Student: Which surface of the target does this antibody cover?

Tutor: Mainly a loop of charged and aromatic residues, along with parts of nearby helices and strands, on a DOMON-like domain-containing protein from Sphingobium. All structures and binding effects here are computed predictions, with nothing measured at the bench.

Student: The target sequence is: MDNIASLVCHPDTPTDTVTGIVVSGTRATGGFITVRYHVKGTIGHIALPAEMEPGRADGLWQTTCFELFTRDVGDIAYREYNFSPSRLWAAYGFADYRKGMHPIDIWAPRIEALHKSDELVVDVTFVSPRLGPQMIGACAVIEEKDGHKSFWALTHPPGKPDFHHPSCLAYELPASDGPATADANS

The starting antibody Fv is: VH: EVQLVESGGGVVQPGGSLRLSCVASGFTLSDNVINWVRQAPGKGLEWVAFVKFLFDRKYYAESVRGRFTISRDDSKNTVFLQMDSLRPEDTAIYYCAKEIDPDEQQYHYDILEHWGQGTLVTVSS VL: QSALTQPASVSGSPGQSITISCTGTTSDIGSNSYVSWYQQHPGKAPKAIIFDNSNRPSGISNRFSGSKFGNTASLTISGLQAEDEADYYCAAFTNSREYLFGGGTKVTVL

A model of the two together, with the target as the first chain:
């Protein structure tokens, strides 16, 4: 376990259902990234999307969804990855803050979600198209069965929840030393 | 109601200058993206420049880079286009246009949602 | 420097379907770019009718549909009506931070 951080619930979306989210992850050779989202709380109150065949889908953030933002250190352009407990996923590139959005091709991430009454663990393994040092934003949207949503991130800018804000990419991940396992089209 | 009103067009000789204004109402400029788009008589649309107000990033088409400058006055909710070293090929109706604000349904900018009526710039001797 | 290529004109009779193409280079609107479409009636400012290749803004008739395959986006107008007579422009924002329009297509309803 090389890297561990607690996510912060946005103050505008308080919840008693989720008491904490801890994110841990590693970067292996060849650009492999493994990330674990560990949610503690009353899991039976969370709207968990039904398990699906793995595949790309848009709009995953509209319900419970785990997210990763990556930016090459010193760059303006960035990427967003969405990981659903259903095994659906998405990957997008942006040329600037919320500008120039486009889907990017990656090999399908492996997503595994396991839950009990008091915890949900989501494990994701995927290959990043970038091997250099990265700024990382780890985020989660948690929808509850009553329709309430809470927004969790490493940090939050002032105002409404905004995972795309550059200040949310608060964790520096060192460069990967190995060759890329896949050349994802970005 | 979102509205954009351009003004400041007119007739000018080559090498001259004009300053266009785009007065916005129904929204504040903060967190918005405003474009200038021009249309020569009988021709198609050509993007000129935009400003993304968050982080104050300005982008220009190659044909105008170094000659045109976007600026703003937040107290008047107004975007400006300063046009210097004007050429006959700059003759056009100039529109300002607001991009859609991102939300849960529209995730990103990049769509020109609201347009002004345009102001005519004629560059001729 | 590059522009998106559209046919200069397309015509159809009332009730027909017509399709307008929009083609760019791979660096302009390759498989990754989202394309939008704008309708402009004479003397009016343009109006967005399609975004993200195939989505319609609120208030836009479902007679308008969009698709994209490779470097070519397409706008289809089904059930052609007199009010559809206008100029139509495709557009895309590129990774070089340029906003490109197509040359425009005049649609004539016969």
């Amino acid at each position: 376990m090389d890297n561990i951080a607690s996510l912060v619930c946005h103050p505008d979306t308080p919840t008693d259902t989720v008491t904490g989210i801890v994110v841990s992850g590693t970067r292996a050779t060849g650009g492999f990234i493994t990330v674990r989202y560990h949610v503690k709380g009353t899991i039976g109150h969370i709207a968990l999307p039904a398990e699906m065949e793995p595949g790309r889908a848009d709009g995953l953030w509209q319900t419970t969804c785990f997210e990763l933002f990556t930016r090459d250190v010193g760059d303006i352009a960035y990427r967003e990855y969405n990981f659903s407990p259903s095994r659906l996923w998405a990957a997008y590139g942006f040329a600037d803050y919320r500008k120039g959005m486009h889907p990017i091709d990656i090999w399908a991430p492996r997503i595994e979600a396991l839950h009990k009454s008091d915890e949900l663990v989501v494990d994701v393994t995927f290959v990043s198209p970038r091997l250099g040092p990265q700024m990382i934003g780890a985020c989660a949207v948690i929808e509850e069965k009553d329709g309430h949503k809470s927004f969790w991130a490493l940090t939050h800018p002032p105002g409404k929840p905004d995972f795309h804000h550059p200040s949310c990419l608060a964790y520096e991940l060192p460069a990967s030393d190995g060759p890329a396992t896949a050349d994802a089209n970005s | 109601e979102v509205q954009l009103v351009e003004s400041g067009g007119g007739v000018v000789q080559p090498g001259g200058s004009l300053r266009l204004s785009c007065v916005a109402s129904g929204f504040t400029l903060s967190d918005n993206v405003i474009n200038w788009v021009r249309q020569a008589p009988g021709k198609g649309l050509e993007w000129v420049a935009f400003v993304k107000f968050l982080f104050d990033r300005k982008y220009y088409a190659e044909s105008v880079r170094g000659r045109f400058t976007i600026s703003r006055d937040d107290s008047k909710n107004t975007v400006f286009l300063q046009m210097d070293s004007l050429r006959p090929e700059d003759t056009a109706i100039y529109y300002c246009a607001k991009e859609i604000d991102p939300d849960e349904q529209q995730y990103h900018y990049d769509i020109l949602e609201h347009w002004g009526q345009g102001t005519l710039v004629t560059v001729s001797s | 420097q590059s522009a998106l290529t559209q046919p200069a004109s397309v015509s159809g009779s009332p009730g027909q379907s017509i399709t307008i193409s929009c083609t760019g280079t791979t660096s302009d609107i390759g498989s990754n770019s989202y394309v939008s479409w704008y309708q402009q009636h004479p003397g009016k400012a343009p109006k967005a009718i399609i975004f993200d290749n195939s989505n319609r803004p609120s208030g836009i008739s479902n007679r308008f549909s969009g698709s994209k395959f490779g470097n070519t986006a397409s706008l289809t107008i089904s059930g052609l009506q007199a009010e559809d007579e206008a100029d139509y422009y495709c557009a895309a924002f590129t990774n070089s931070r340029e906003y490109l329009f197509g040359g425009g297509t005049k649609v004539t309803v016969l």

Tutor: H: and L: mark the binder's heavy and light chains, and residues without a prefix belong to the target. Numbering is sequential along each chain. The reference is the best design so far.

Student: L:Asp28 in CDR-L1 has no stable contact with the target. Would L:Asp28Asn be an upgrade for binding?

Tutor: No, the prediction is more of a wash. The asparagine makes no lasting contact either, so the charge here probably matters little. The reference stays.

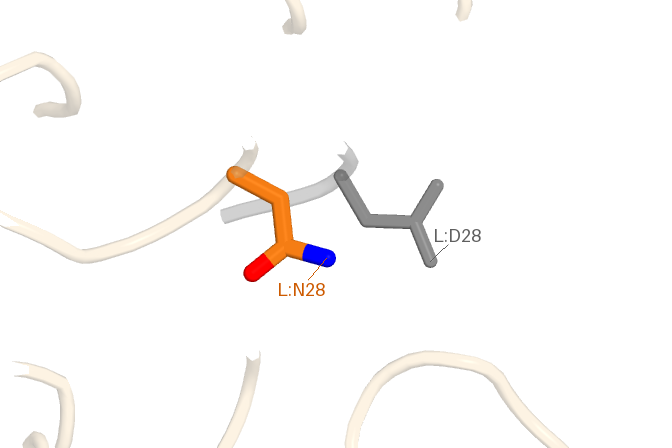
L:Asp28Asn, with the old side chain gray and the new one orange; target residues, blue in close-ups, are too distant to appear. These views use one predicted model apiece and draw its polar contacts as dashes; the description keeps to bonds found in a majority of the models.

Student: H:His108 in CDR-H3 rests against Met101. Does H:His108Ser disrupt association?

Tutor: Yes, predicted association is badly disrupted. Serine touches Arg98 and hydrogen-bonds to the backbone of Arg98 and Lys99, but leaves Met101. Despite some gains elsewhere, H:Glu104 loses Trp61 and Lys149, and the H:Tyr107 backbone loses its bond to Arg98. The histidine ring may help position the whole loop.

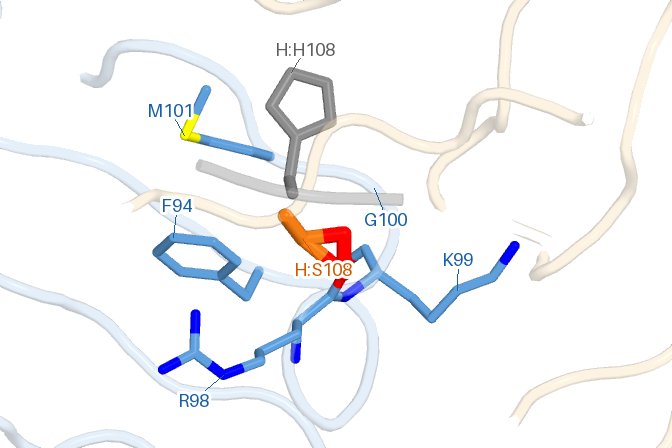
H:His108Ser beside target Arg98, Lys99 and Met101.

Student: H:Lys52 in CDR-H2 forms a salt bridge with Asp96, and L:Phe93 in CDR-L3 lies against Lys99 and Gly100. Would a candidate with H:Lys52Trp and L:Phe93Asp outcompete the reference?

Tutor: No, it is predicted to lose. Tryptophan contacts Asp96, Tyr97 and Lys99, and aspartate pairs with Lys99. But Asp96 loses the lysine's bridge and a hydrogen bond from H:Tyr59, while H:Phe55 leaves Pro166. Added bulk or lost aromatic packing could be responsible; the two mutations can't be separated.

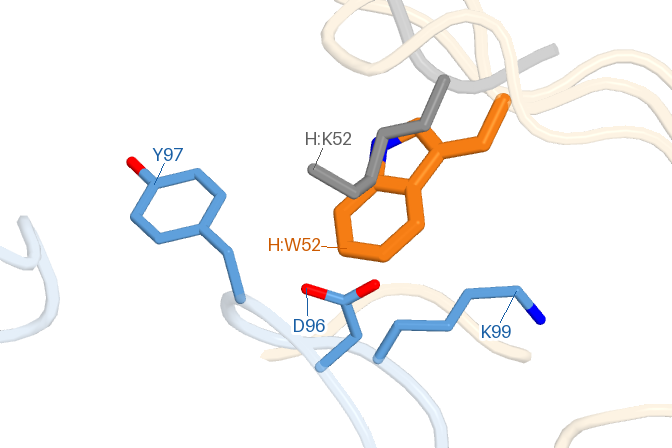
H:Lys52Trp with target Asp96, Tyr97 and Lys99.

Student: H:Arg57 in CDR-H2 leans on Ile76 and forms a salt bridge with Asp96. Does H:Arg57Lys weaken or strengthen binding?

Tutor: It weakens predicted binding. Lysine only grazes Ile76, and the bridge is gone. Since the charge is unchanged, arginine's reach and broad tip probably matter.

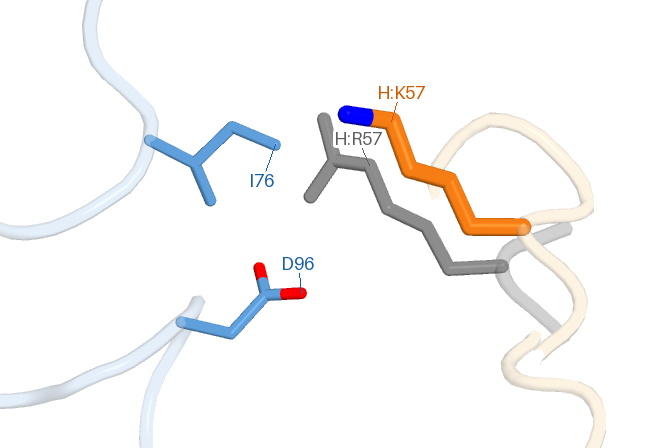
H:Arg57Lys with target Ile76 and Asp96.

Student: H:Phe50 in CDR-H2 touches Lys99. H:Tyr109 in CDR-H3 lies along Tyr97, Arg98 and Lys99, bonding backbone to backbone with Arg98. Are H:Phe50Tyr and H:Tyr109Asp together worth it?

Tutor: Probably not; binding is predicted to fall. The new tyrosine still meets Lys99. Aspartate holds on to Arg98 but gives up Tyr97 and Lys99, and H:Glu104 loses Trp61 and Lys149. The missing ring is the likelier cause, though either mutation could contribute.

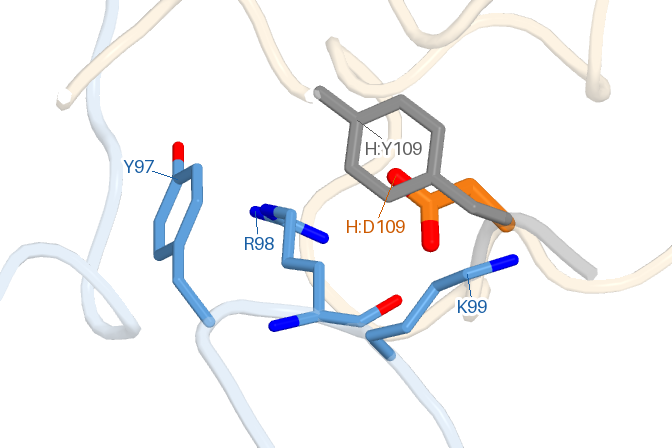
H:Tyr109Asp with target Tyr97, Arg98 and Lys99.

Student: L:Thr94 in CDR-L3 makes no consistent target contact. Suppose someone swaps in L:Thr94Gly. Is that an upgrade?

Tutor: Yes, a predicted upgrade, and it becomes the reference. Glycine doesn't engage the target either, so its contacts don't explain the gain. Its backbone freedom might help the loop settle.

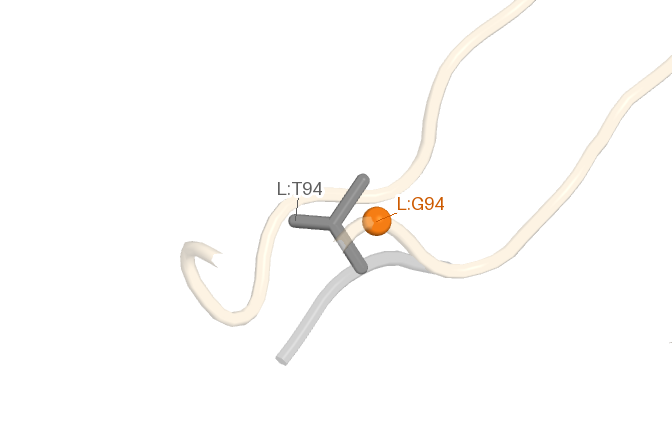
L:Thr94Gly, with no target residue near enough to draw.

Student: In this reference, H:Tyr59 in CDR-H2 hydrogen-bonds to Asp96. H:Tyr107 in CDR-H3 sits among Trp61, Tyr92, Met101 and His164, bonding to Glu80 and, through its backbone, Arg98. Do H:Tyr59Met and H:Tyr107Val disrupt association?

Tutor: No, modelled association is about the same, and neither is kept. Methionine lets go of Asp96, while valine retains Trp61, Met101 and the backbone bond. Those may be the contacts that count at H:107, unless the mutations offset each other.

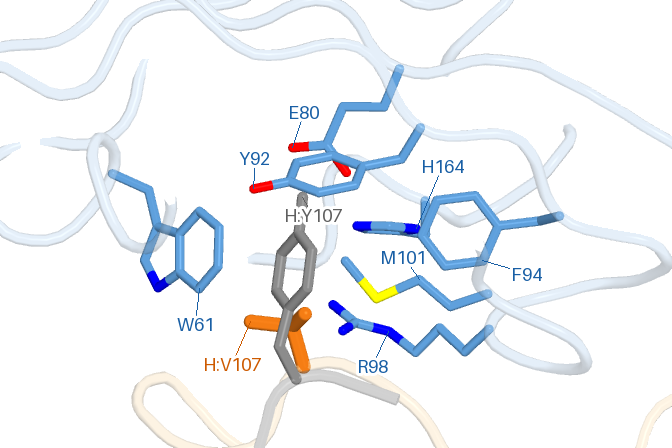
H:Tyr107Val amid target Trp61, Glu80, Tyr92, Arg98, Met101 and His164.

Student: H:Glu99 in CDR-H3 forms a salt bridge with the target's Lys99, and L:Tyr34 in CDR-L1 covers Met101, His102 and Pro103. Would H:Glu99Lys with L:Tyr34Gly outcompete the reference?

Tutor: No, it is expected to lose heavily. No reliable bound arrangement emerges, so there are no new contacts to describe. Placing lysine opposite lysine and removing an aromatic ring could both hurt.

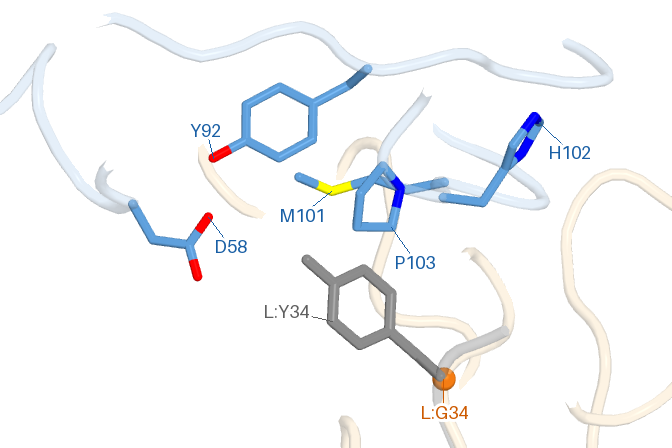
L:Tyr34Gly laid onto the reference's pose, near target Met101, His102 and Pro103.

Student: Does L:Tyr34His alone, replacing that same ring over Met101 to Pro103, weaken or strengthen binding?

Tutor: It sharply weakens computed binding. Histidine hydrogen-bonds to the Met101 backbone but loses the packing. Although other contacts appear, H:Tyr107 and H:Tyr109 lose their backbone bonds to Arg98. Tyrosine's larger face may help seat the target loop against CDR-H3.

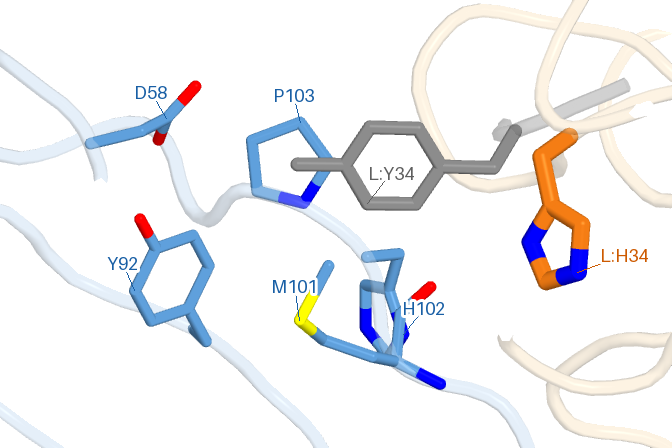
L:Tyr34His near target Met101, His102 and Pro103.

Student: I'm thinking about H:His108Asn, at the histidine that rests on Met101. Worth it?

Tutor: Probably not; a steep drop in binding is predicted. Asparagine just brushes Met101, H:Asp110 loses its bond to that residue's backbone, and both backbone bonds to Arg98 go. As with serine, a smaller polar side chain seems unable to support the loop as the ring does.

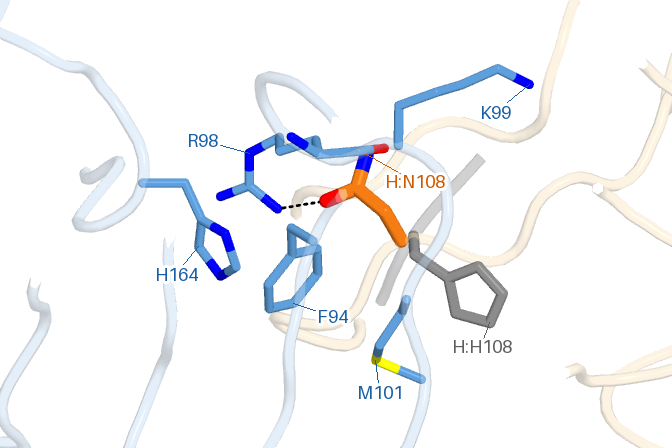
H:His108Asn beside target Arg98, Lys99 and Met101.

Student: And H:Tyr109, lying along Tyr97, Arg98 and Lys99? Would H:Tyr109Asn be an upgrade?

Tutor: No, a large predicted downgrade. Asparagine keeps no stable contact, even through its backbone, and its neighbours lose contacts with Arg98 and Met101. Together with the aspartate candidate, this suggests the aromatic ring anchors CDR-H3.

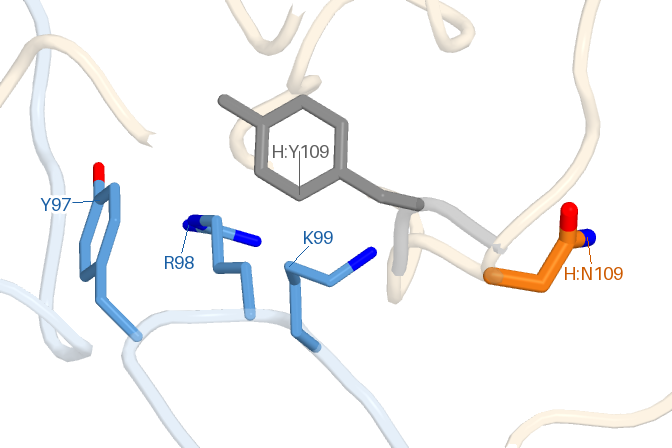
H:Tyr109Asn with target Tyr97, Arg98 and Lys99.

Student: H:Glu99Asp shortens the acid that pairs with Lys99. Does it disrupt association?

Tutor: Yes, severely, in the prediction. Yet the salt bridge survives and a few contacts appear elsewhere, so the contacts don't account for it. Perhaps the shorter side chain strains the loop to reach its partner.

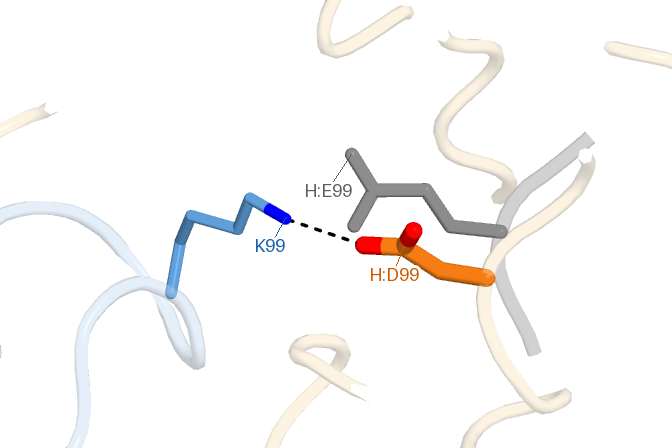
H:Glu99Asp with target Lys99.

Student: In the current reference, H:Lys52 touches Asp96 without a salt bridge. Would the H:Lys52Leu candidate outcompete it?

Tutor: Yes, the prediction suggests it would, and it becomes the reference. Leucine meets both Asp96 and Tyr97. H:Phe53 takes over from H:Phe55 on Tyr97, and H:Leu54 reaches Pro166. A medium-sized hydrophobic residue probably suits the Tyr97 ring better than an unpaired charge does.

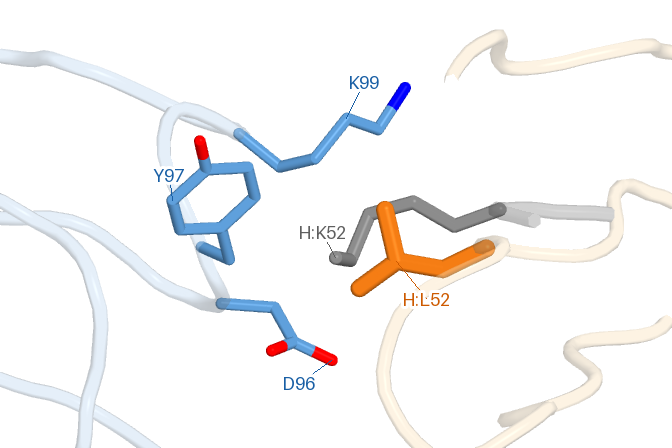
H:Lys52Leu with target Asp96, Tyr97 and Lys99.

Student: Now H:Phe53 in CDR-H2 touches Tyr97, while H:Tyr107 contacts Trp61 and Met101 and bonds to Arg98 through its backbone. Do H:Phe53Ile and H:Tyr107Gln weaken or strengthen binding?

Tutor: They strengthen predicted binding, and both are kept. Glutamine preserves those H:107 contacts and adds hydrogen bonds to Glu80 and His164. Isoleucine has no lasting contact, but H:Phe55 returns to Tyr97 and H:Val33 meets Lys99, while H:Leu54 leaves Pro166. An amide can both donate and accept hydrogen bonds, which may suit this partly polar pocket, though neither mutation can be credited alone.

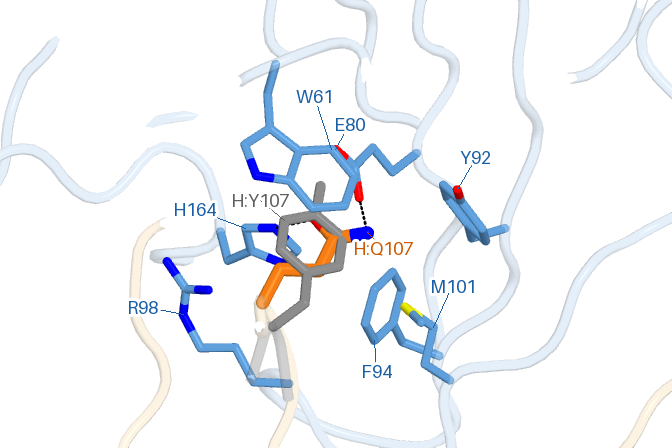
H:Tyr107Gln amid target Trp61, Glu80, Arg98, Met101 and His164.

Student: Which design is best overall?

Tutor: The one carrying L:Thr94Gly, H:Lys52Leu, H:Phe53Ile and H:Tyr107Gln. It is predicted to bind far better than the start, with a confidently modelled interface.

Its sequence is: VH: EVQLVESGGGVVQPGGSLRLSCVASGFTLSDNVINWVRQAPGKGLEWVAFVLILFDRKYYAESVRGRFTISRDDSKNTVFLQMDSLRPEDTAIYYCAKEIDPDEQQQHYDILEHWGQGTLVTVSS VL: QSALTQPASVSGSPGQSITISCTGTTSDIGSNSYVSWYQQHPGKAPKAIIFDNSNRPSGISNRFSGSKFGNTASLTISGLQAEDEADYYCAAFGNSREYLFGGGTKVTVL

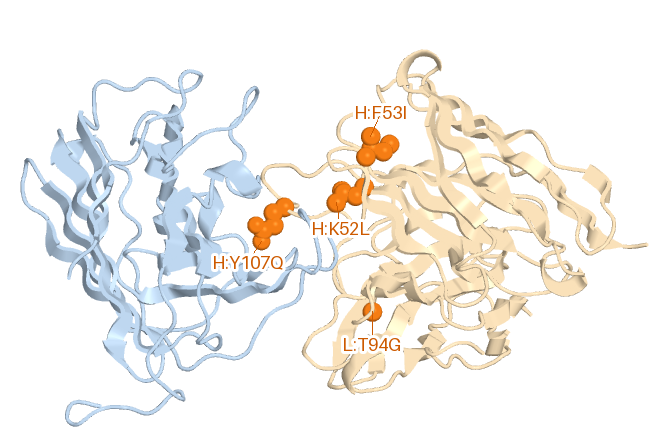
The whole final complex, with the target pale blue, the binder pale orange and side chains that differ from the start as orange spheres.

Student: So what does this target want from a binder?

Tutor: The predictions favor a close fit around Asp96 to Pro103. That means tyrosine rings at H:109 and L:34, histidine at H:108 against Met101, and long charged partners: arginine at H:57 for Asp96 and glutamate at H:99 for Lys99. They also favor leucine at H:52, glycine at L:94, and glutamine at H:107 together with isoleucine at H:53.

They argue against smaller polar replacements at H:108, H:109 and L:34, and against assuming that matching charge is enough. Even lysine for H:Arg57 or aspartate for H:Glu99 lowers predicted binding.